The starting design is a 77-residue helical minibinder directed at the stress response protein NhaX from Pectinidae, or possibly one domain of that protein.

Target sequence: MAEQTTNSLKKVLIAMDGSENAEYAFNWYIDVCHKGGNYVILCHVGDYKGLVHTPVMSLDANLVQRMISEEENRIKLLMAKFSEMLKRAMVDGKVIRATGEPGEAVVRTAKEQDVDYIVTGSRGLGTIRRTFLGSTSDYILHHSHIPVTIVQVPSDKK

Starting binder sequence: SPGMSPDEEKEMKELLKRLKKMLQEMGGEPLNDPRKELEKLMKEGGLTKEEIMKRVEKIMEKVIEITMKEKEAQNNQ

Predicted complex (target, then binder):
């Protein structure tokens, strides 16, 4: 398994929003870009805007706590799925959860983890087909100070 | 400069009072920082409705983040 080539180890962050496009980007990275010994961080961002704008603004403590518990369970299952993906690919890495605006949180996490480059899908959950880039990928591209790989999902694969 | 109309001022004070009650009911020391931020907001004068709502949104984002971290920790025990 080990190669006697140059040691060009990289730390890579892959933005994982739970969409099929993000999963495609992960598999593409593994099949095409990954070099043995790279360290892979799968970063999921809990997007709380939906929680803030709807029942949360009712300011009912019981409702807010129930909604948060449901979101925590969803994220827990998703993080477990991402951990299993790393294990099945036999890749050294970890899964990180972040909070806040998705694009900003990804850029922030990449900086905090001293990442060499970012991988993201071209579109994510809720992306309108009119645009090539979803809002998250667009933000990452324009605000990252490190290389960004944008993986476009083939349109016929939808 | 003018902050809010009397009707808006009453509306915002009621909103902040409800948020304070909610934060008291949710309880716990980890929410002390959001509670302090709310107290500062309630004492500030000269704010527009938009400024108050933006601050409330930031407070709620912190409340949600802290509460999720607490539930994550409880599940990992």
């Amino acid at each position: 398994m080990a190669e006697q080539t140059t040691n060009s180890l990289k730390k890579v962050l892959i933005a994982m929003d739970g969409s099929e496009n993000a999963e495609y980007a992960f598999n593409w990275y593994i099949d095409v870009c990954h070099k043995g010994g790279n360290y892979v961080i799968l970063c999921h961002v809990g997007d709380y805007k939906g929680l803030v704008h709807t029942p949360v603004m009712s300011l009912d403590a019981n409702l807010v706590q129930r909604m948060i518990s449901e979101e925590e369970n969803r994220i827990k299952l998703l993080m477990a799925k991402f951990s299993e993906m790393l294990k099945r690919a036999m890749v050294d890495g970890k899964v990180i959860r972040a909070t806040g605006e998705p694009g900003e949180a990804v850029v922030r996490t990449a900086k905090e983890q001293d990442v060499d480059y970012i991988v993201t899908g071209s579109r994510g959950l809720g992306t309108i087909r009119r645009t090539f880039l979803g809002s998250t990928s667009d933000y990452i591209l324009h605000h990252s100070h490190i290389p960004v790989t944008i993986v476009q999902v083939p349109s016929d694969k939808k | 400069s003018p902050g809010m109309s009397p009707d808006e001022e009453k509306e915002m004070k009621e909103l902040l009072k409800r948020l304070k009650k909610m934060l008291q009911e949710m309880g716990g020391e980890p929410l002390n920082d959001p509670r302090k931020e709310l107290e500062k907001l309630m004492k500030e004068g000269g704010l527009t409705k938009e400024e108050i709502m933006k601050r409330v949104e930031k407070i709620m984002e912190k409340v949600i983040e802290i509460t999720m971290k607490e539930k994550e920790a409880q599940n990992n025990q």

All structures and binding effects described here are computed estimates and would need confirming by experiment.

The binder meets a largely helical stretch of the target with its first and third helices. On helix 1, Arg18, Leu19 and Met22 gather around target Leu59, a loop residue. Met22 also touches target Asp60 and Ala61, and Met26 lies against target Ala61 and Gln65. On helix 3, Ile64, Thr67, Met68 and Lys71 surround target Ile68, with Ile64 and Met68 also reaching target Tyr48. Binder Glu57 rests on target Val52, binder Glu65 touches target Thr99, and binder Glu72 forms a salt bridge with target Arg97.

Each variant is built on the best design so far, the incumbent, and compared with it.

## Variant 1: M22E and K71V

With M22E and K71V, the predicted comparison against the starting design reads worse. The variant cannot be placed on the target with confidence, so its contacts are unknown. Putting a charge where Met22 meets target Leu59 and Asp60 could be costly, as could shortening Lys71 beside target Ile68, but the effects cannot be separated. Neither mutation is kept.

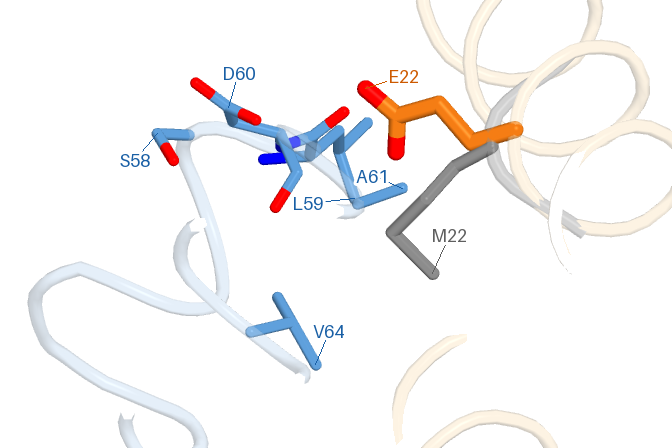
M22E, laid onto the starting design's pose, is shown with target Ser58, Leu59, Asp60, Ala61 and Val64, with the old side chain gray, the new one orange and target residues blue. Dashes in these pictures mark polar contacts in a single prediction; a bond that most other predictions lack is treated as absent in the text.

## Variant 2: L19F

Relative to the incumbent, L19F makes the predicted interaction much stronger. Like the leucine it replaces, this helix 1 phenylalanine packs against target Leu59, and its larger ring plausibly covers that side chain more fully. Helix 3 also gains contacts: binder Val56, Met60 and Glu61 reach target Val56, Pro55 and Val52, respectively. L19F is carried forward.

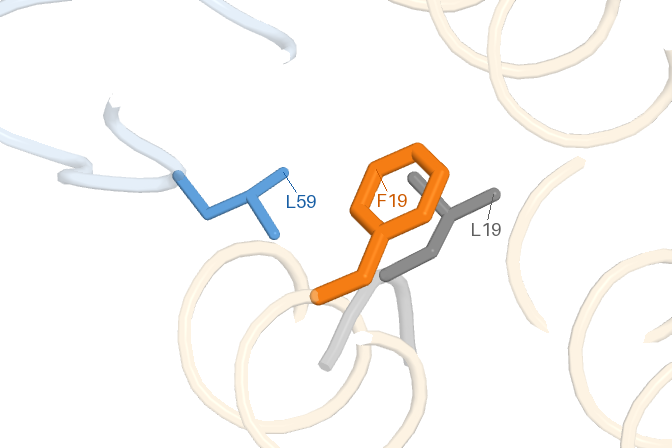
L19F is shown with target Leu59.

## Variant 3: E61L and K71L

Grafting E61L and K71L onto the incumbent improves its modelled grip. Both lie on helix 3. Leu61 keeps the glutamate's contacts with target Lys49 and Val52 and adds Tyr48. Leu71 retains target Glu72 but gives up the lysine's contact with Ile68 and hydrogen bond to Ser69. Elsewhere, binder Met22 gains target Val64, while the salt bridge to target Arg97 and the contacts with target Pro55 and Val56 lapse. Added nonpolar packing may outweigh these losses, though neither mutation can be credited alone. Both are carried forward.

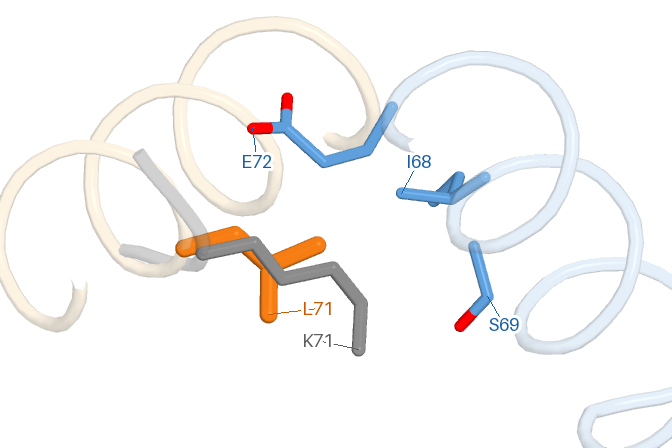
K71L is shown with target Ile68, Ser69 and Glu72.

## Variant 4: F19V

As long as F19V is included, the binder is expected to underperform the incumbent. Valine still touches target Leu59, but binder Leu15 loses that residue, binder Met22 loses target Asp60, and binder Asn75 loses a hydrogen bond to target Glu72. Together with L19F, this suggests that position 19 needs bulk to seat helix 1. Phe19 stays.

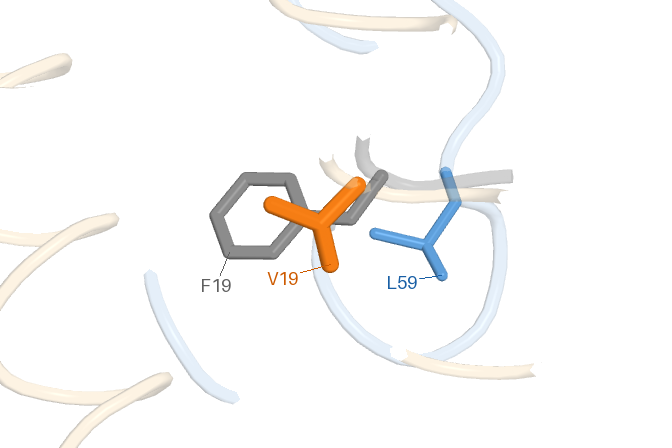
F19V is shown with target Leu59.

## Variant 5: E65M and M68W

According to the prediction, E65M and M68W make the binder much worse at holding the target. Met65 keeps target Tyr48 but loses Thr99. Trp68 keeps target Tyr48 and Ile68, trades Glu71 for Gly46 and Ile75, and hydrogen-bonds to target Glu72. Contacts with target Pro55 and Val56 return, while binder Met26 loses target Val64 and binder Glu57 loses target Val52. The bulky indole may shift helix 3, although either mutation could be responsible. Both are dropped.

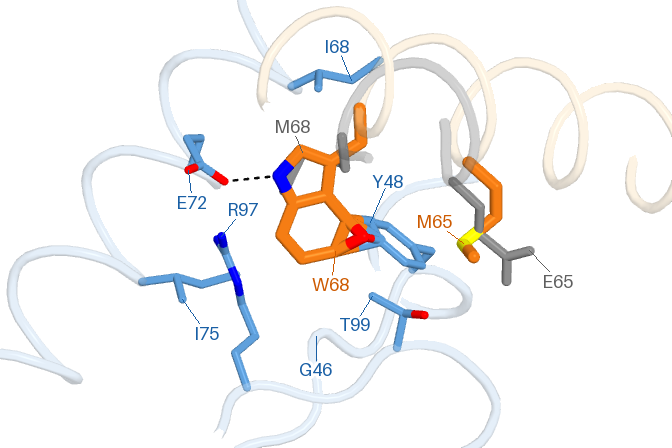
M68W and E65M are shown with target Gly46, Tyr48, Ile68, Glu72, Ile75, Arg97 and Thr99.

## Variant 6: D33G

The D33G change helps predicted binding. Position 33 lies in helix 2, and neither aspartate nor glycine makes a lasting contact with the target. Binder Val56 and Met60 regain target Val56 and Pro55, so the glycine may subtly adjust how the helices sit. The same contacts return in variant 5, however, and do not by themselves explain the gain. D33G is carried forward.

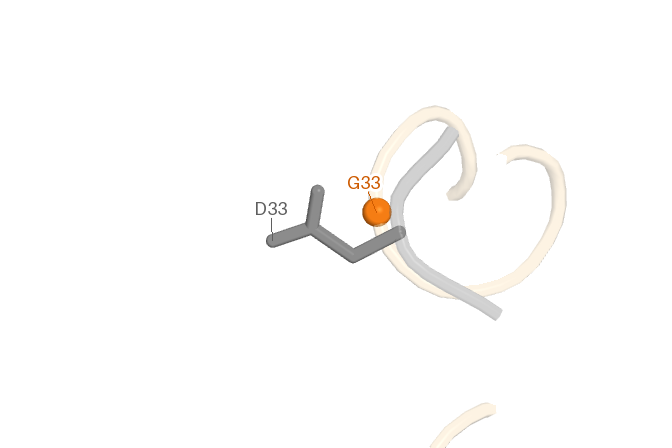
D33G is shown with no target residue near enough to be drawn.

## Variant 7: M68Q

For M68Q against the incumbent, the computed result is far worse. Met68 spans target Tyr48, Ile68, Glu71 and Glu72, whereas glutamine touches only target Glu72 and Arg97. Binder Ile64 also loses target Leu51 and Val52, and binder Glu65 loses Tyr48. The two side chains are similar in length, so the polar amide seems ill suited to the nonpolar surface of Tyr48 and Ile68. Met68 stays.

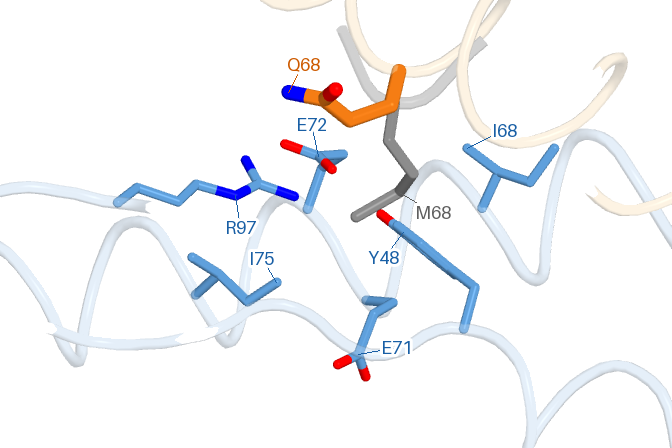
M68Q is shown with target Tyr48, Ile68, Glu71, Glu72, Ile75 and Arg97.

## Variant 8: L15F

Relative to the incumbent, L15F leaves the predicted interaction neither stronger nor weaker. Both side chains rest on target Leu59, and the other contacts hold. This helix 1 position appears to have room for a ring without profiting from one. Leu15 stays.

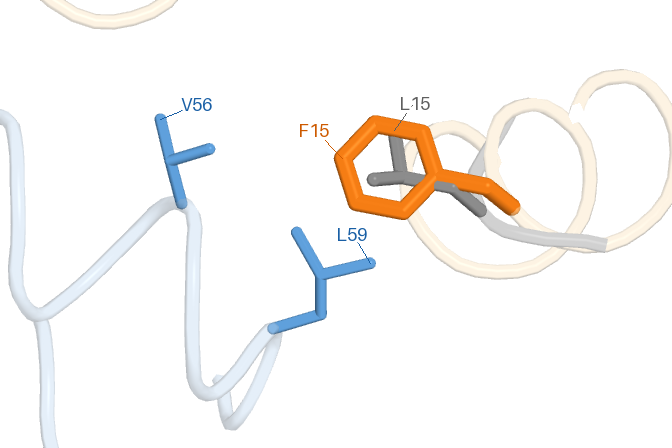
L15F is shown with target Val56 and Leu59.

## Variant 9: R18Y

Grafting R18Y onto the incumbent greatly loosens its modelled grip. Arg18 packs against target Leu59 and hydrogen-bonds to the backbone of Ser58. Tyrosine bonds to the Leu59 backbone instead and lies against target Val56, Met57 and Leu59. Binder Phe19 moves from Leu59 to target Val56, binder Leu15 loses Leu59, and the two Val56 residues part. The ring apparently makes its own contacts at the expense of its neighbours' packing. R18Y is dropped.

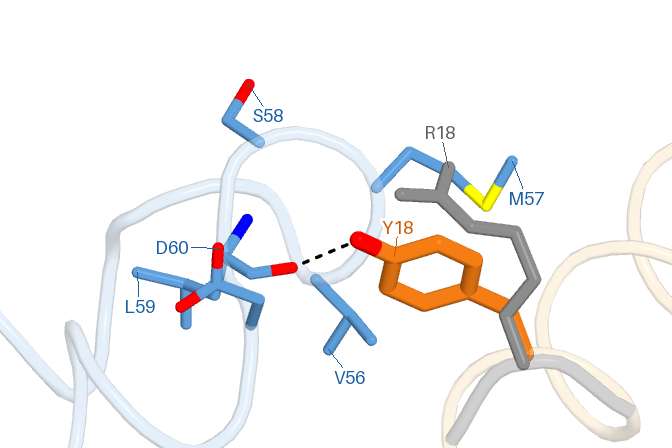
R18Y is shown with target Val56, Met57, Ser58, Leu59 and Asp60.

## Variant 10: M60E

As long as M60E is included, the binder is expected to fall far short of the incumbent. From helix 3, Met60 covers target Val52, Pro55 and Val56, while glutamate keeps only Val52. The hydrogen bond to target Ser58, binder Met22's contact with target Asp60 and the Val56 pairing also disappear. A carboxylate is probably costly to bury against this hydrophobic patch. Met60 stays.

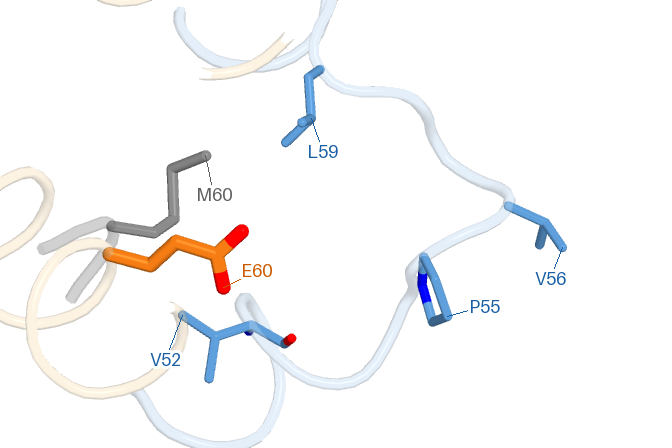
M60E is shown with target Val52, Pro55, Val56 and Leu59.

## Variant 11: R18N

According to the prediction, R18N makes the binder no better or worse at holding the target. Asparagine still touches target Leu59 but lacks the hydrogen bond to the Ser58 backbone. Neither that bond nor the positive charge seems essential, which supports ring bulk as the difficulty with tyrosine. Arg18 stays.

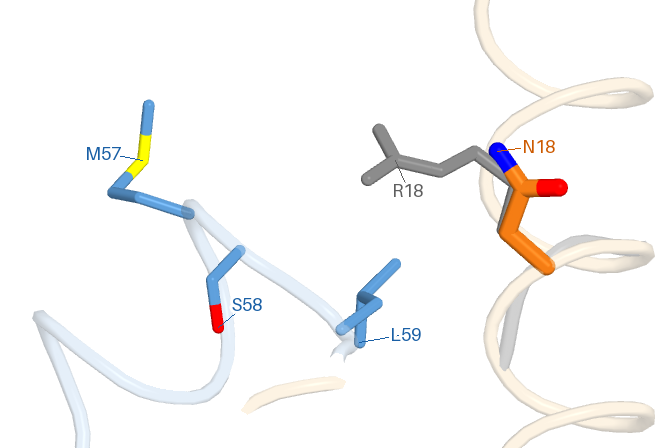
R18N is shown with target Met57, Ser58 and Leu59.

## Variant 12: T67Q

The T67Q change is neutral for predicted binding. Threonine and glutamine both pack against target Ile68, suggesting that this helix 3 position accepts a longer polar side chain but gains nothing from its reach. Thr67 stays.

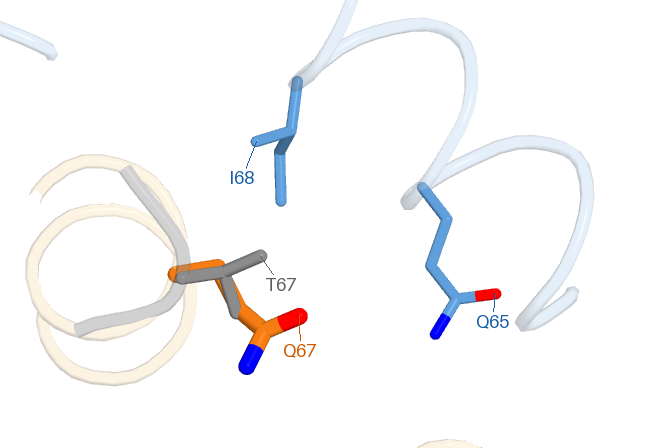
T67Q is shown with target Gln65 and Ile68.

## Variant 13: M26E

Setting M26E against the incumbent gives a far worse computed result. Met26, on helix 1, lies across target Ala61, Val64 and Gln65. Glutamate only grazes Ala61 and Gln65 and misses Val64. The likely cost is the loss of nonpolar cover over the alanine and valine. Met26 stays.

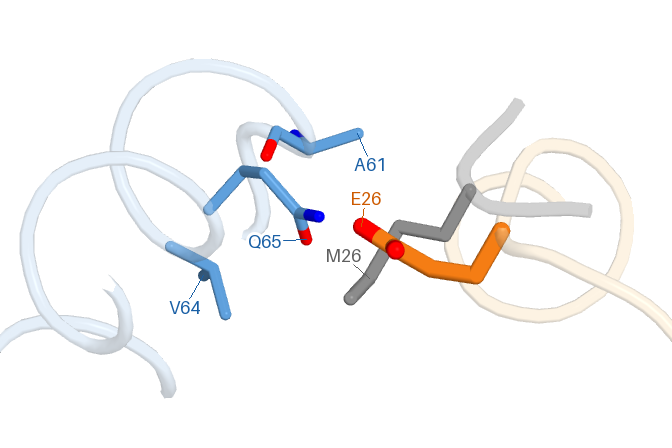
M26E is shown with target Ala61, Val64 and Gln65.

## Variant 14: L61M

Relative to the incumbent, L61M makes the predicted interaction weaker. Methionine keeps target Lys49 and Val52 but loses Tyr48, and binder Glu65 loses target Thr99. Both side chains are hydrophobic, so leucine's branched shape may be what fits against Tyr48, a contact that the original glutamate also lacks. Leu61 stays.

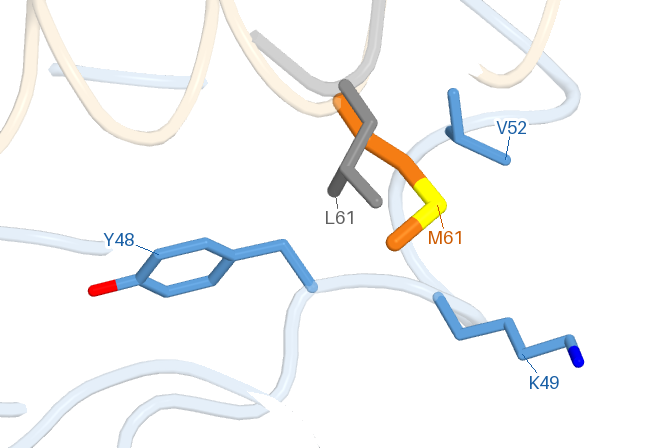
L61M is shown with target Tyr48, Lys49 and Val52.

## Variant 15: E65G and E72D

Grafting E65G and E72D onto the incumbent sharply loosens its modelled grip. Glu65 packs against target Tyr48 and Thr99, whereas glycine hardly reaches Tyr48 and may also destabilize helix 3. Asp72 turns the glutamate's simple contact with target Arg97 into a salt bridge, but sits near the like charge of target Glu72. Binder Ile64 also loses target Leu51. Lost packing and repulsion could each contribute, and both mutations are dropped.

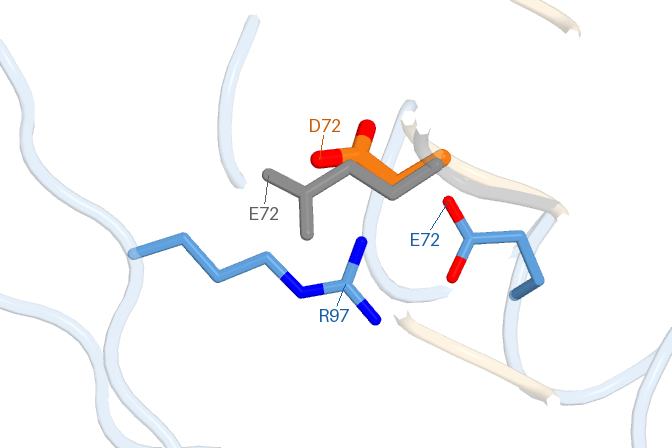
E72D is shown with target Glu72 and Arg97.

## Variant 16: R18K

As long as R18K is included, the binder is expected to track the incumbent closely. Lysine reproduces both the packing on target Leu59 and the hydrogen bond to the Ser58 backbone, as might be expected of another long, flexible, positive side chain. Arg18 stays.

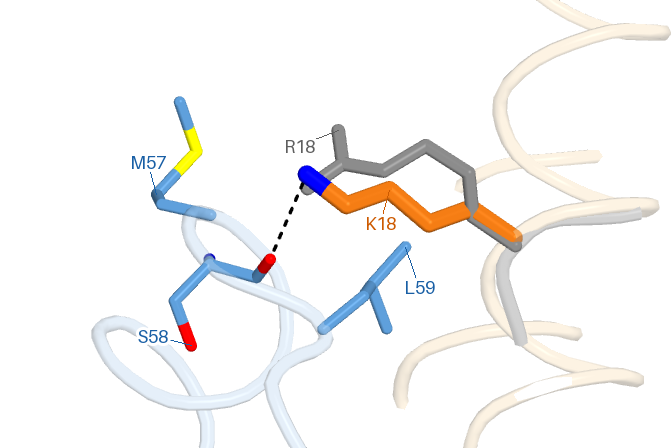
R18K is shown with target Met57, Ser58 and Leu59.

## Variant 17: E65F

According to the prediction, E65F makes the binder worse at holding the target. Phenylalanine touches target Tyr48 and Thr99 just as glutamate does, while binder Glu57 loses target Val52. The ring may nudge helix 3, but the local contacts do not explain the decline. Glu65 stays.

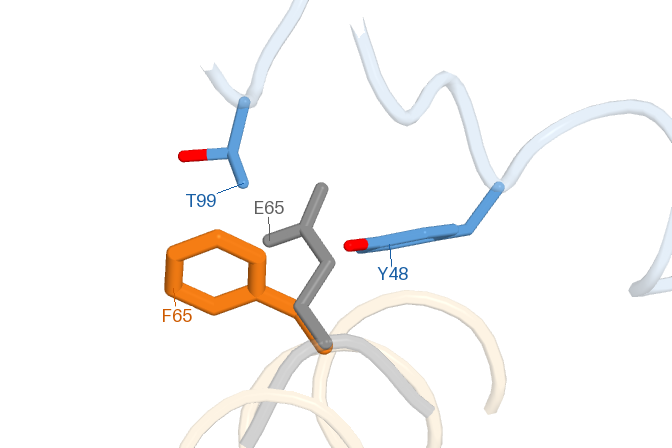
E65F is shown with target Tyr48 and Thr99.

## Variant 18: M60Q

The M60Q change severely hurts predicted binding. Like glutamate, glutamine keeps target Val52 but loses Pro55 and Val56. Binder Arg18 parts from target Ser58 and Leu59, and binder Ile64 from Val52, while binder Asn75 gains target Lys76. Since the neutral amide also fares poorly, polarity itself appears to be the problem at position 60. Met60 stays.

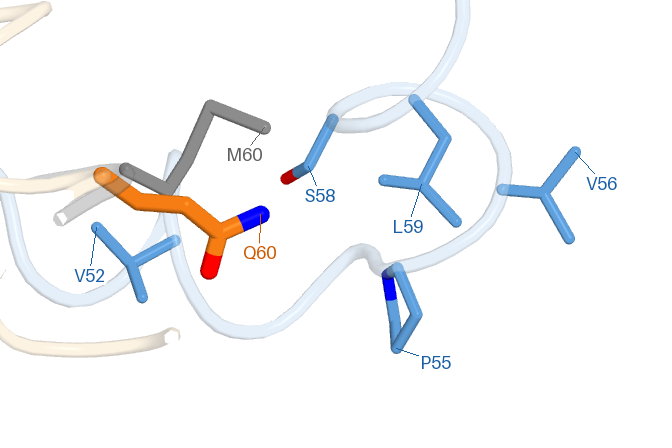
M60Q is shown with target Val52, Pro55, Val56, Ser58 and Leu59.

## Variant 19: M26N

For M26N against the incumbent, the computed result is worse. The short, polar asparagine only brushes target Ala61 and loses Val64 and Gln65, and binder Met22 loses target Asp60. Along with M26E, this points to a need for nonpolar reach, with charge perhaps adding a further penalty. Met26 stays.

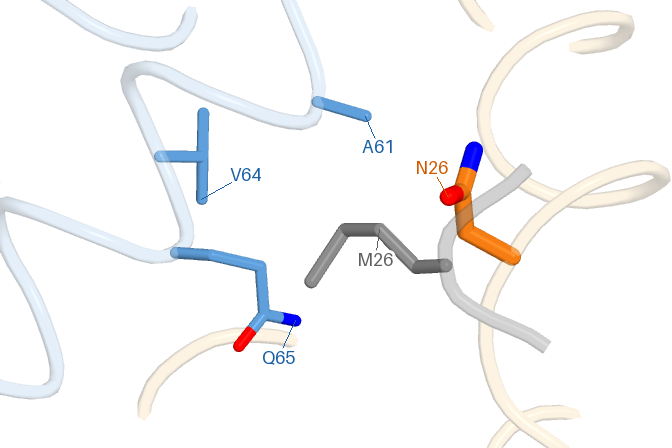
M26N is shown with target Ala61, Val64 and Gln65.

## Final design and target preferences

The best design overall is variant 6, which carries L19F, D33G, E61L and K71L. It is predicted to bind far better than the starting design, and its interface is modelled with confidence.

Final binder sequence: SPGMSPDEEKEMKELLKRFKKMLQEMGGEPLNGPRKELEKLMKEGGLTKEEIMKRVEKIMLKVIEITMKELEAQNNQ

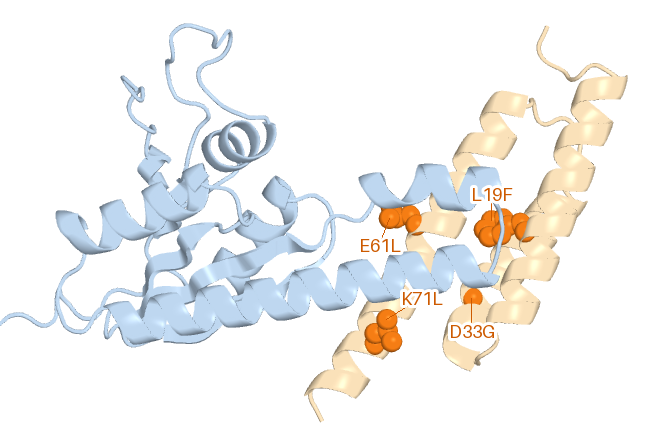
The final complex is shown with the target pale blue, the binder pale orange and the side chains that differ from the start as orange spheres.

The predictions favor well-fitted hydrophobic packing from both contacting helices. On helix 1, they favor a large aromatic residue at position 19 against target Leu59, flanked by Leu15 and Met22, and a long nonpolar residue at position 26 over target Ala61 and Val64. On helix 3, they favor Met60 on target Val52, Pro55 and Val56, Leu61 against target Tyr48, and Met68 across target Tyr48 and Ile68, with Ile64 packed between them. Glutamate fares best among the residues tried at binder position 65. Gly33 is favored for reasons that remain unclear, and Leu71 is supported only in combination with Leu61.

There is latitude at binder position 15 for leucine or phenylalanine, at 18 for arginine, lysine or asparagine, and at 67 for threonine or glutamine. The predictions argue against polar replacements for Met26, Met60 and Met68, a small side chain at 19, methionine at 61, tyrosine at 18 and phenylalanine at 65. New hydrogen bonds or salt bridges bring no predicted advantage in variants that also disturb the nonpolar packing.